The binder covers a largely nonpolar surface on a bacterial GNAT family N-acetyltransferase. This surface comprises the target's C-terminal helix and final residue, one side of a neighbouring helix, and a loop near the N-terminus, with a few charged side chains among them.

Target sequence: MTEIILTGTTVELRPLQREHSAALVQAAADGQLWNLKVTNVPGPDTVDKYVDIALAGRDAGTMMPFVIVRRDTGGVVGSTRFWKVDRVNRKLEIGHTYLSQSVQKSGVNTEAKLLLLTHAFEVMECVRVQFTTDELNEKSRAAILRLGAVQEGIVRHERIMPDGRKRNSVRFSIIDPEWPQVKAGLLAKLAY

Starting design, an 89-residue minibinder: MSDVQAFKALLEEARRQGRDPFRDPLTPEEQEAFARLIAMAISFRDDETALRFARALRRLREAFADPSTSPGEVQAIADEMEDLYRRSQ

Here is the predicted structure of the unmutated complex.
């Protein structure tokens, strides 16, 4: 799978590499994100496995993992990825996203989503991009709906969380005819 | 008048009326003009240029809300937006 760099005005999405391990932990330390119950975030003891899984997925052609870099500082502020990449059916999921707390209410996430979705729909010619989040994560659910995604349903007992909870996950999607309107909404949010 | 200049004129009027054109809600007329600029950005061939145009549009509104911004600085932002449009066609 060809590694790519997605460049915006304030962020750049660069291929995740082994060398990013320390930066990924530092980004998660901003807000001590590993204390969150509804997301999977690398910590000092888990980052090597986190990177191993991402790179194995890239080698297998099923993932395209990125680090999120702020262009003004050059600093890594999080990670995201394409995964469940299906080139035959031209679909994928965007997920495994975390951002340092200090940038969560900036335009970083909006621009990152614009870059990812533009690449998925306009370069990879996807017909479908999906998102999955914890049913209990109301903030994430609301953000995905505001993006213009359509809720498709609840995936019951989709995974077991570290604390033993059987997680229900909510599945959302954007399909190719909807992308122009979603793109306009993302640009409007960045312009407002 | 171009869509950029039309929106700029609406922001000038908002400021004359004592409204904050960045923090206060846009009027229906201002919203329509804003939407036309977003439609313009969508038409760009180049995504980086569209993104720069969207960022400049935000800066234009911020500039009108900042009392220290000169008319020349405001015009420079509007000129940048016009240049981005012309280069993207």
């Amino acid at each position: 799978m060809t590694e790519i760099i997605l460049t915006g005005t304030t962020v750049e999405l660069r291929p995740l590499q082994r060398e990013h391990s320390a930066a990924l932990v530092q980004a998660a330390a901003d807000g001590q994100l590993w204390n969150l119950k509804v997301t999977n975030v690398p910590g000092p003891d888990t980052v090597d496995k986190y990177v191993d899984i991402a790179l194995a997925g890239r080698d297998a052609g099923t993932m395209m993992p990125f680090v999120i870099v702020r262009r003004d500082t050059g600093g890594v502020v999080g990670s995201t990825r394409f995964w469940k990449v299906d080139r035959v059916n031209r679909k994928l999921e965007i997920g495994h996203t975390y951002l340092s707390q200090s940038v969560q209410k900036s335009g970083v996430n909006t621009e990152a989503k614009l870059l990812l979705l533009t690449h998925a729909f306009e370069v990879m010619e996807c017909v479908r991009v999906q998102f999955t989040t914890d049913e209990l994560n109301e903030k994430s659910r609301a953000a995905i709906l505001r993006l213009g995604a359509v809720q498709e349903g609840i995936v019951r007992h989709e995974r077991i969380m570290p604390d033993g909870r059987k997680r229900n996950s909510v599945r959302f999607s954007i399909i190719d005819p909807e992308w122009p309107q979603v793109k306009a909404g993302l640009l409007a949010k960045l312009a407002y | 008048m171009s869509d950029v200049q039309a929106f700029k004129a609406l922001l000038e009027e908002a400021r004359r009326q004592g409204r904050d054109p960045f923090r206060d809600p846009l009027t229906p007329e201002e919203q329509e003009a804003f939407a036309r600029l977003i439609a313009m950005a969508i038409s760009f061939r180049d995504d980086e240029t569209a993104l720069r145009f969207a960022r400049a549009l935000r800066r234009l509104r911020e500039a009108f809300a900042d009392p220290s911004t000169s008319p020349g600085e405001v015009q420079a932002i509007a000129d940048e937006m016009e240049d981005l449009y012309r280069r993207s066609q």

All structures and outcomes here are computed predictions, and none comes from a binding experiment.

At the start, the binder's second helix lays Phe34, Ile38 and Ile42 along the target from Lys183 to Tyr192. Its third helix reaches target Thr9 and Glu111 through Leu51 and Arg55, and meets target Ala191 and Tyr192 through Ala54, Leu57, Arg58 and Arg61. Each trial changes the binder and is compared with the baseline, the best design so far.

## Trial 1: A54Y

A54Y ranks far lower than the starting design. Binder Ala54, in the third helix, rests against target Ala191, and with tyrosine there the binder has no reliably predicted placement. A space suited to a methyl group probably cannot hold an aromatic ring.

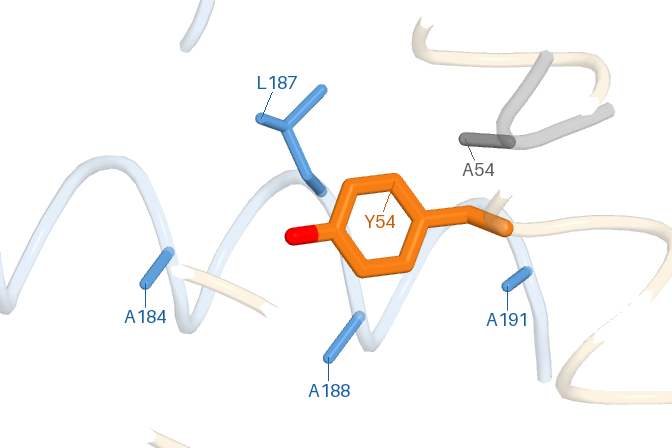
A54Y near target Ala184, Leu187, Ala188 and Ala191, with the old side chain in gray, the new one in orange and target residues in blue. Dashes in these pictures mark polar contacts in a single prediction; the text counts only contacts that most of the models share.

## Trial 2: A54S

With A54S, computed binding goes down. Serine keeps the contact with target Ala191 and also touches Leu187, so it appears to fit. The likely cost is a hydroxyl buried against nonpolar side chains that cannot hydrogen bond to it. Ala54 stays.

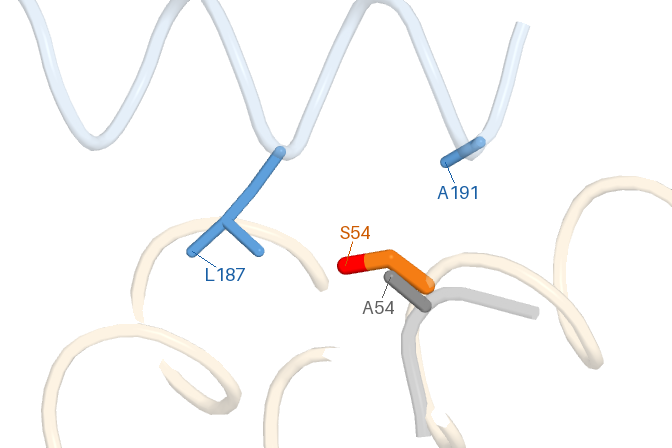
A54S beside target Leu187 and Ala191.

## Trial 3: L10A+I42V

L10A+I42V underperforms by a wide margin in silico, leaving the binder's position uncertain. In the baseline, binder Ile42 lies against target Lys183, Ala184 and Leu187, while Leu10, in the first helix, has no consistent contact with the target. Shortening Leu10 could loosen the binder's own fold, but this trial cannot separate the two changes.

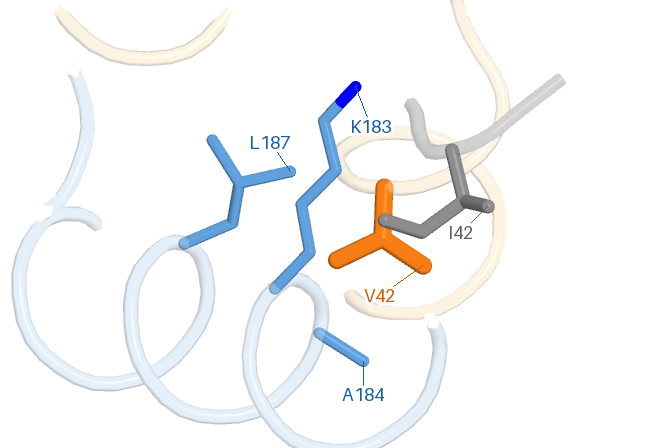
I42V with target Lys183, Ala184 and Leu187, the variant superimposed on the baseline pose.

## Trial 4: F34I

F34I is far inferior by the score. The ring of binder Phe34 spans target Ala188, Ala191 and Tyr192, whereas the isoleucine variant yields no dependable complex. Isoleucine is also hydrophobic, which suggests that the reach and flat shape of the ring matter here.

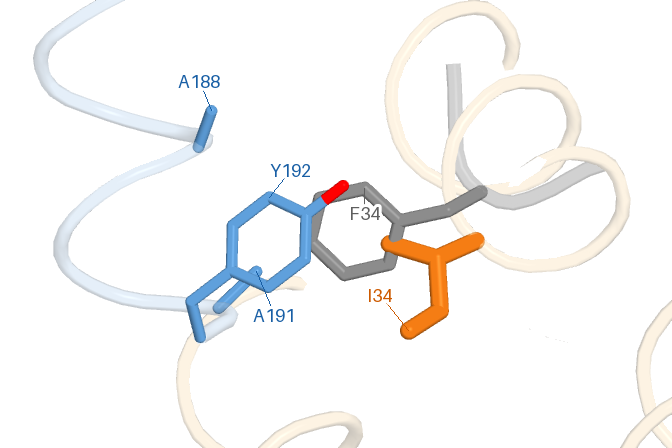
F34I facing target Ala188, Ala191 and Tyr192.

## Trial 5: I38A

Computed binding falls sharply with I38A. Binder Ile38 covers target Ala184, Leu187 and Ala188, and without it the prediction settles on no clear arrangement. Because the target's alanines project so little, the binder probably has to supply the bulk that fills this space.

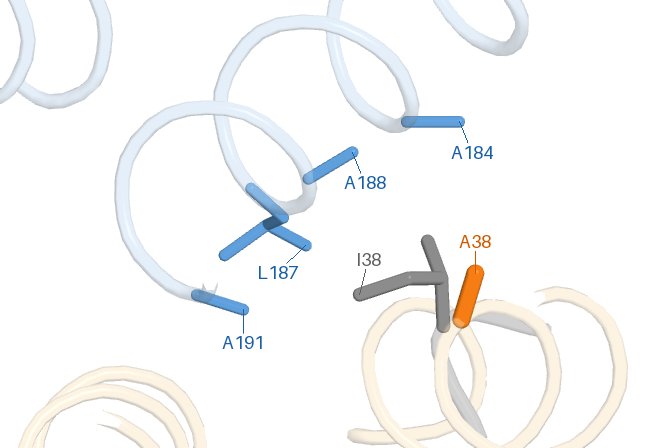
I38A overlaid on the baseline pose, with target Ala184, Leu187, Ala188 and Ala191.

## Trial 6: I38K

I38K also ranks far lower, again without a trustworthy placement. Lysine has the length that alanine lacks, but it would bring a charge to the nonpolar patch that Ile38 covers. Together, the two variants suggest a need for both bulk and hydrophobicity. The starting design remains the baseline.

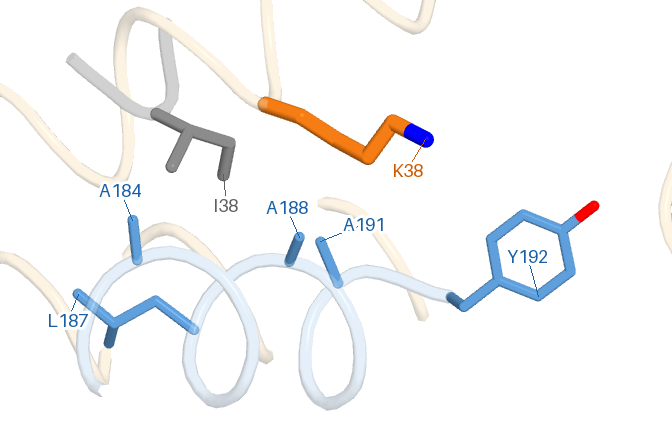
I38K among target Ala184, Leu187, Ala188, Ala191 and Tyr192.

## Trial 7: E48L+L51I

E48L+L51I outperforms the baseline in silico. Binder Glu48 has no lasting target contact, whereas Leu48 lies against Gly8 and Thr9 in the target's N-terminal loop. Ile51 retains the contacts of Leu51 with target Thr9, Glu111 and Leu114 but gives up Gly8, and binder Ala54 now touches target Leu187. Added nonpolar cover over the loop is a plausible reason for the gain, although neither change is tested alone. Both are carried forward.

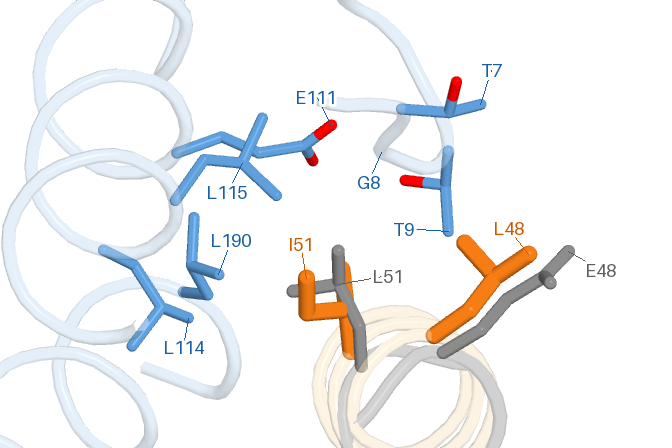
E48L+L51I with target Thr7, Gly8, Thr9, Glu111, Leu114, Leu115 and Leu190.

## Trial 8: I42V

On its own, I42V is superior by the score and joins the baseline. Before the change, binder Ile42 touches only target Ala184. The smaller valine meets both Lys183 and Ala184 and makes a backbone hydrogen bond to Lys183, perhaps because it lets the helices sit closer.

Contacts shift elsewhere too. Binder Ile51 reaches target Leu190, and binder Arg55 settles against target Thr9. Binder Asp47 now touches target Thr118, losing both its salt bridge to Lys183 and its proximity to the like-charged Glu122. The result points to L10A as the likelier cause of the drop in trial 3, though the baselines differ.

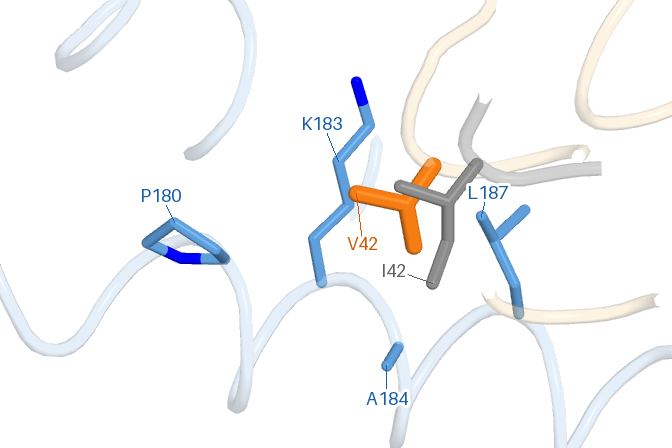
I42V next to target Pro180, Lys183, Ala184 and Leu187.

## Trial 9: R55M+R61W

R55M+R61W sends computed binding steeply down. Binder Arg55 hydrogen bonds to target Thr9 and Thr10 and forms a salt bridge with Glu111, all of which methionine trades for a contact with Leu190. At binder position 61, tryptophan stays against target Tyr192 and keeps the hydrogen bond to the Ala191 backbone, but loses the one to the Tyr192 backbone.

Binder Asp47 also comes near target Glu122 again, while binder Arg58 gains a backbone hydrogen bond with target Ala191. The lost polar contacts probably explain the decline, but each change's share is unknown. Both arginines stay.

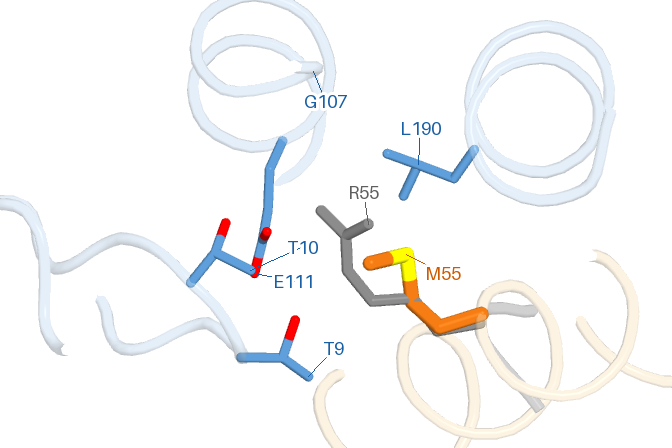
R55M with target Thr9, Thr10, Gly107, Glu111 and Leu190.

## Trial 10: F34Y+R52N

F34Y+R52N ranks far below the baseline and is dropped. Binder Tyr34 hydrogen bonds to the backbone of target Ala188 and Tyr192 and still covers Ala188 and Ala191, but it loses phenylalanine's packing against Tyr192. Binder residue 52 only grazes target Thr9, as either arginine or asparagine. The new hydrogen bonds may not repay the cost of burying a hydroxyl, and asparagine, a poor helix former, may also unsettle the third helix.

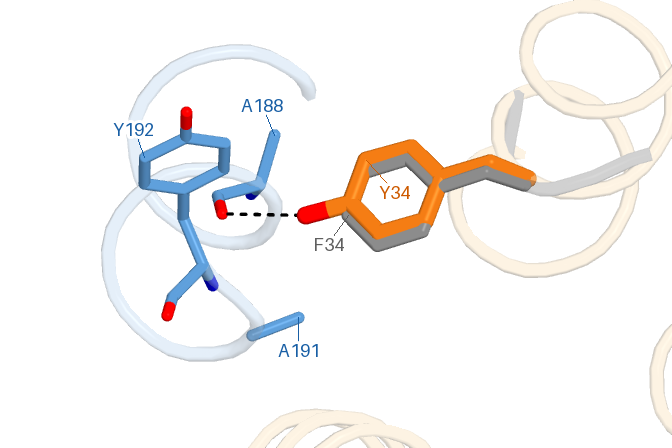
F34Y against target Ala188, Ala191 and Tyr192.

## Trial 11: D47A

Computed binding goes up with D47A, which is carried forward. Alanine touches target Thr118 just as aspartate does, and the new contacts appear nearby. Binder Val42 reaches target Pro180, binder Phe44 makes a backbone hydrogen bond to target Lys183, and binder Leu48 extends to target Thr7. Removing a carboxylate that no longer has a salt bridge partner probably allows this end of the interface to close more snugly.

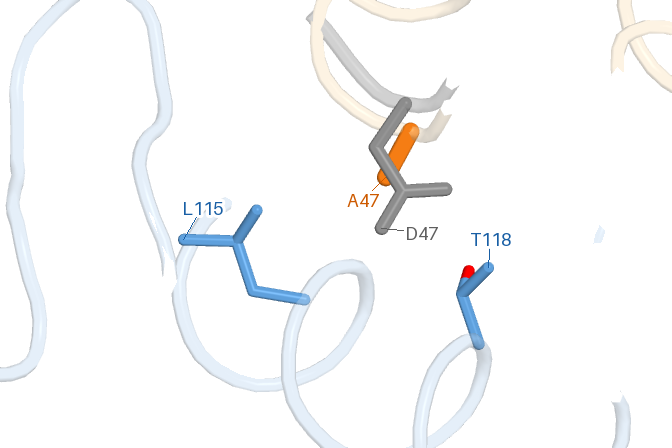
D47A beside target Leu115 and Thr118.

## Trial 12: R58K

R58K ranks about level with the baseline, so Arg58 stays. The binder's arginine lies on target Ala191 and hydrogen bonds to the backbone of Tyr192. Lysine loses that bond but rests against both residues, suggesting that either long, positive side chain can serve.

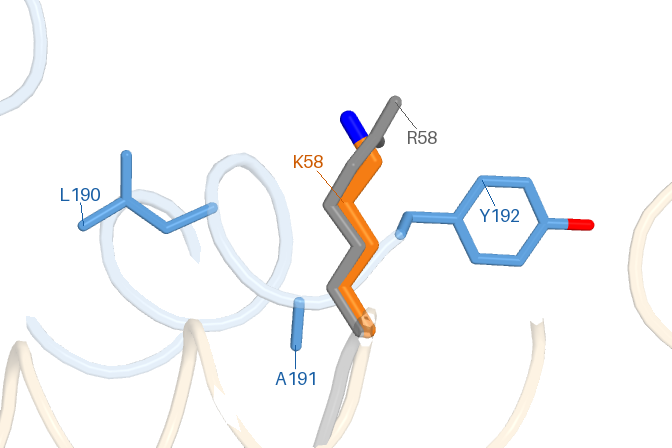
R58K near target Leu190, Ala191 and Tyr192.

## Trial 13: R45H

R45H leaves computed binding essentially unchanged and is not kept. Arg45 sits in a binder loop with no regular partner on the target, and histidine only brushes target Glu122. The position seems to contribute little with either residue.

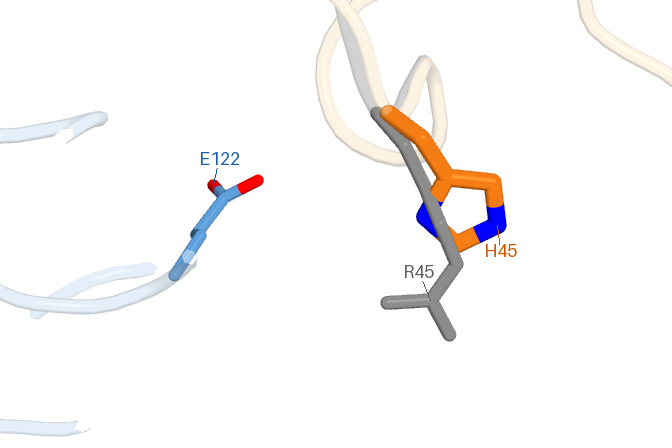
R45H and target Glu122.

## Trial 14: L26Y

By the score, L26Y is roughly equal to the baseline. Leu26, in a binder loop, touches target Tyr192, while tyrosine holds no persistent contact. This interaction appears dispensable, but with nothing gained, Leu26 remains.

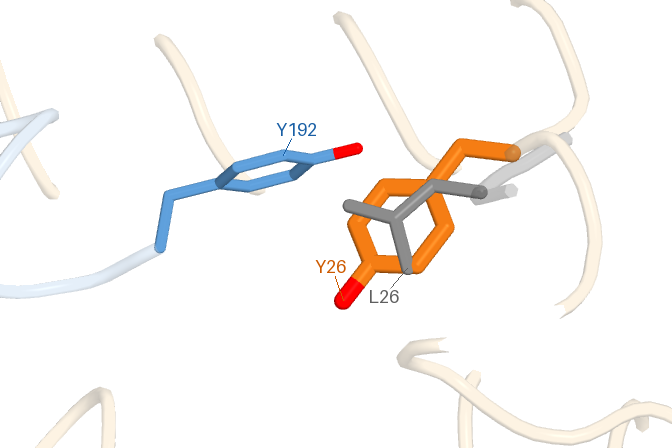
L26Y with target Tyr192.

## Trial 15: F34Y+R55E

F34Y+R55E underperforms in silico, and neither change is kept. Binder Glu55 still touches and hydrogen bonds to target Thr9, but the salt bridge to Glu111 becomes a pairing of like charges. Binder Tyr34 hydrogen bonds to the backbone of target Ala188 and again loses the packing on Tyr192. Binder Leu26 also leaves Tyr192, while binder Ala54 gains contact with target Ala191.

Either change could account for the loss. The contacts do not explain why it is smaller than in trials 9 and 10, which start from a different baseline.

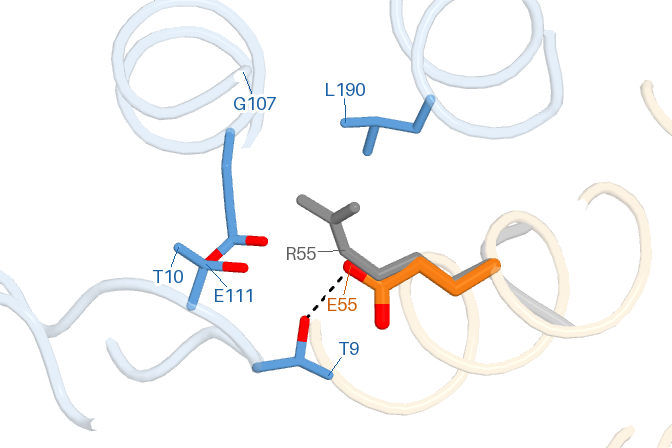
R55E with target Thr9, Thr10, Gly107, Glu111 and Leu190.

## The best design and what the predictions favor

The best design is the baseline from trial 11, carrying I42V+D47A+E48L+L51I. It ranks far higher than the start, and its interface is predicted with confidence.

Final sequence: MSDVQAFKALLEEARRQGRDPFRDPLTPEEQEAFARLIAMAVSFRDALTAIRFARALRRLREAFADPSTSPGEVQAIADEMEDLYRRSQ

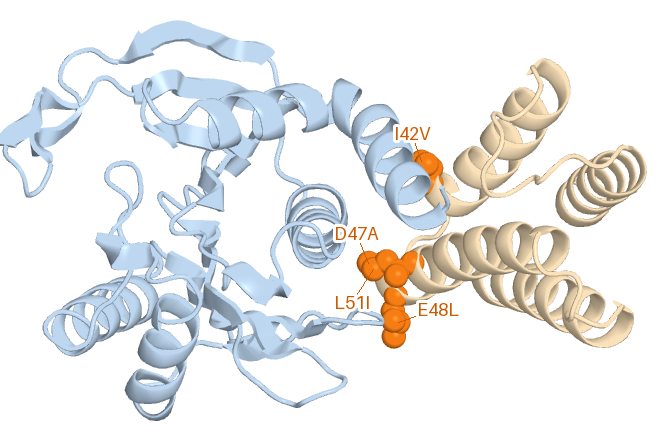
The whole final complex, with the target in pale blue, the binder in pale orange and the side chains of I42V+D47A+E48L+L51I as orange spheres.

Along the target's C-terminal helix, the predictions favor nonpolar binder side chains of closely matched size: phenylalanine at 34, a bulky aliphatic residue such as isoleucine at 38, valine at 42 and alanine at 54. Alanine is preferred to aspartate at binder position 47, opposite target Thr118. Binder Leu48 and Ile51 are favored as a pair over the target's N-terminal loop and the adjacent helix.

The favored polar contacts come from binder Arg55, which pairs with target Glu111 and Thr9, and binder Arg61, which bonds to the target's C-terminal backbone, although both are tested only alongside other changes. Binder position 58 accepts arginine or lysine, and loop positions 26 and 45 tolerate the replacements tried.

The predictions argue against a large or polar residue at 54, a small or charged one at 38, and loss of the ring at 34. Less directly, paired changes warn against adding a hydroxyl at 34, removing or reversing the charge at 55, and trimming a residue such as Leu10 that may support the binder's own fold.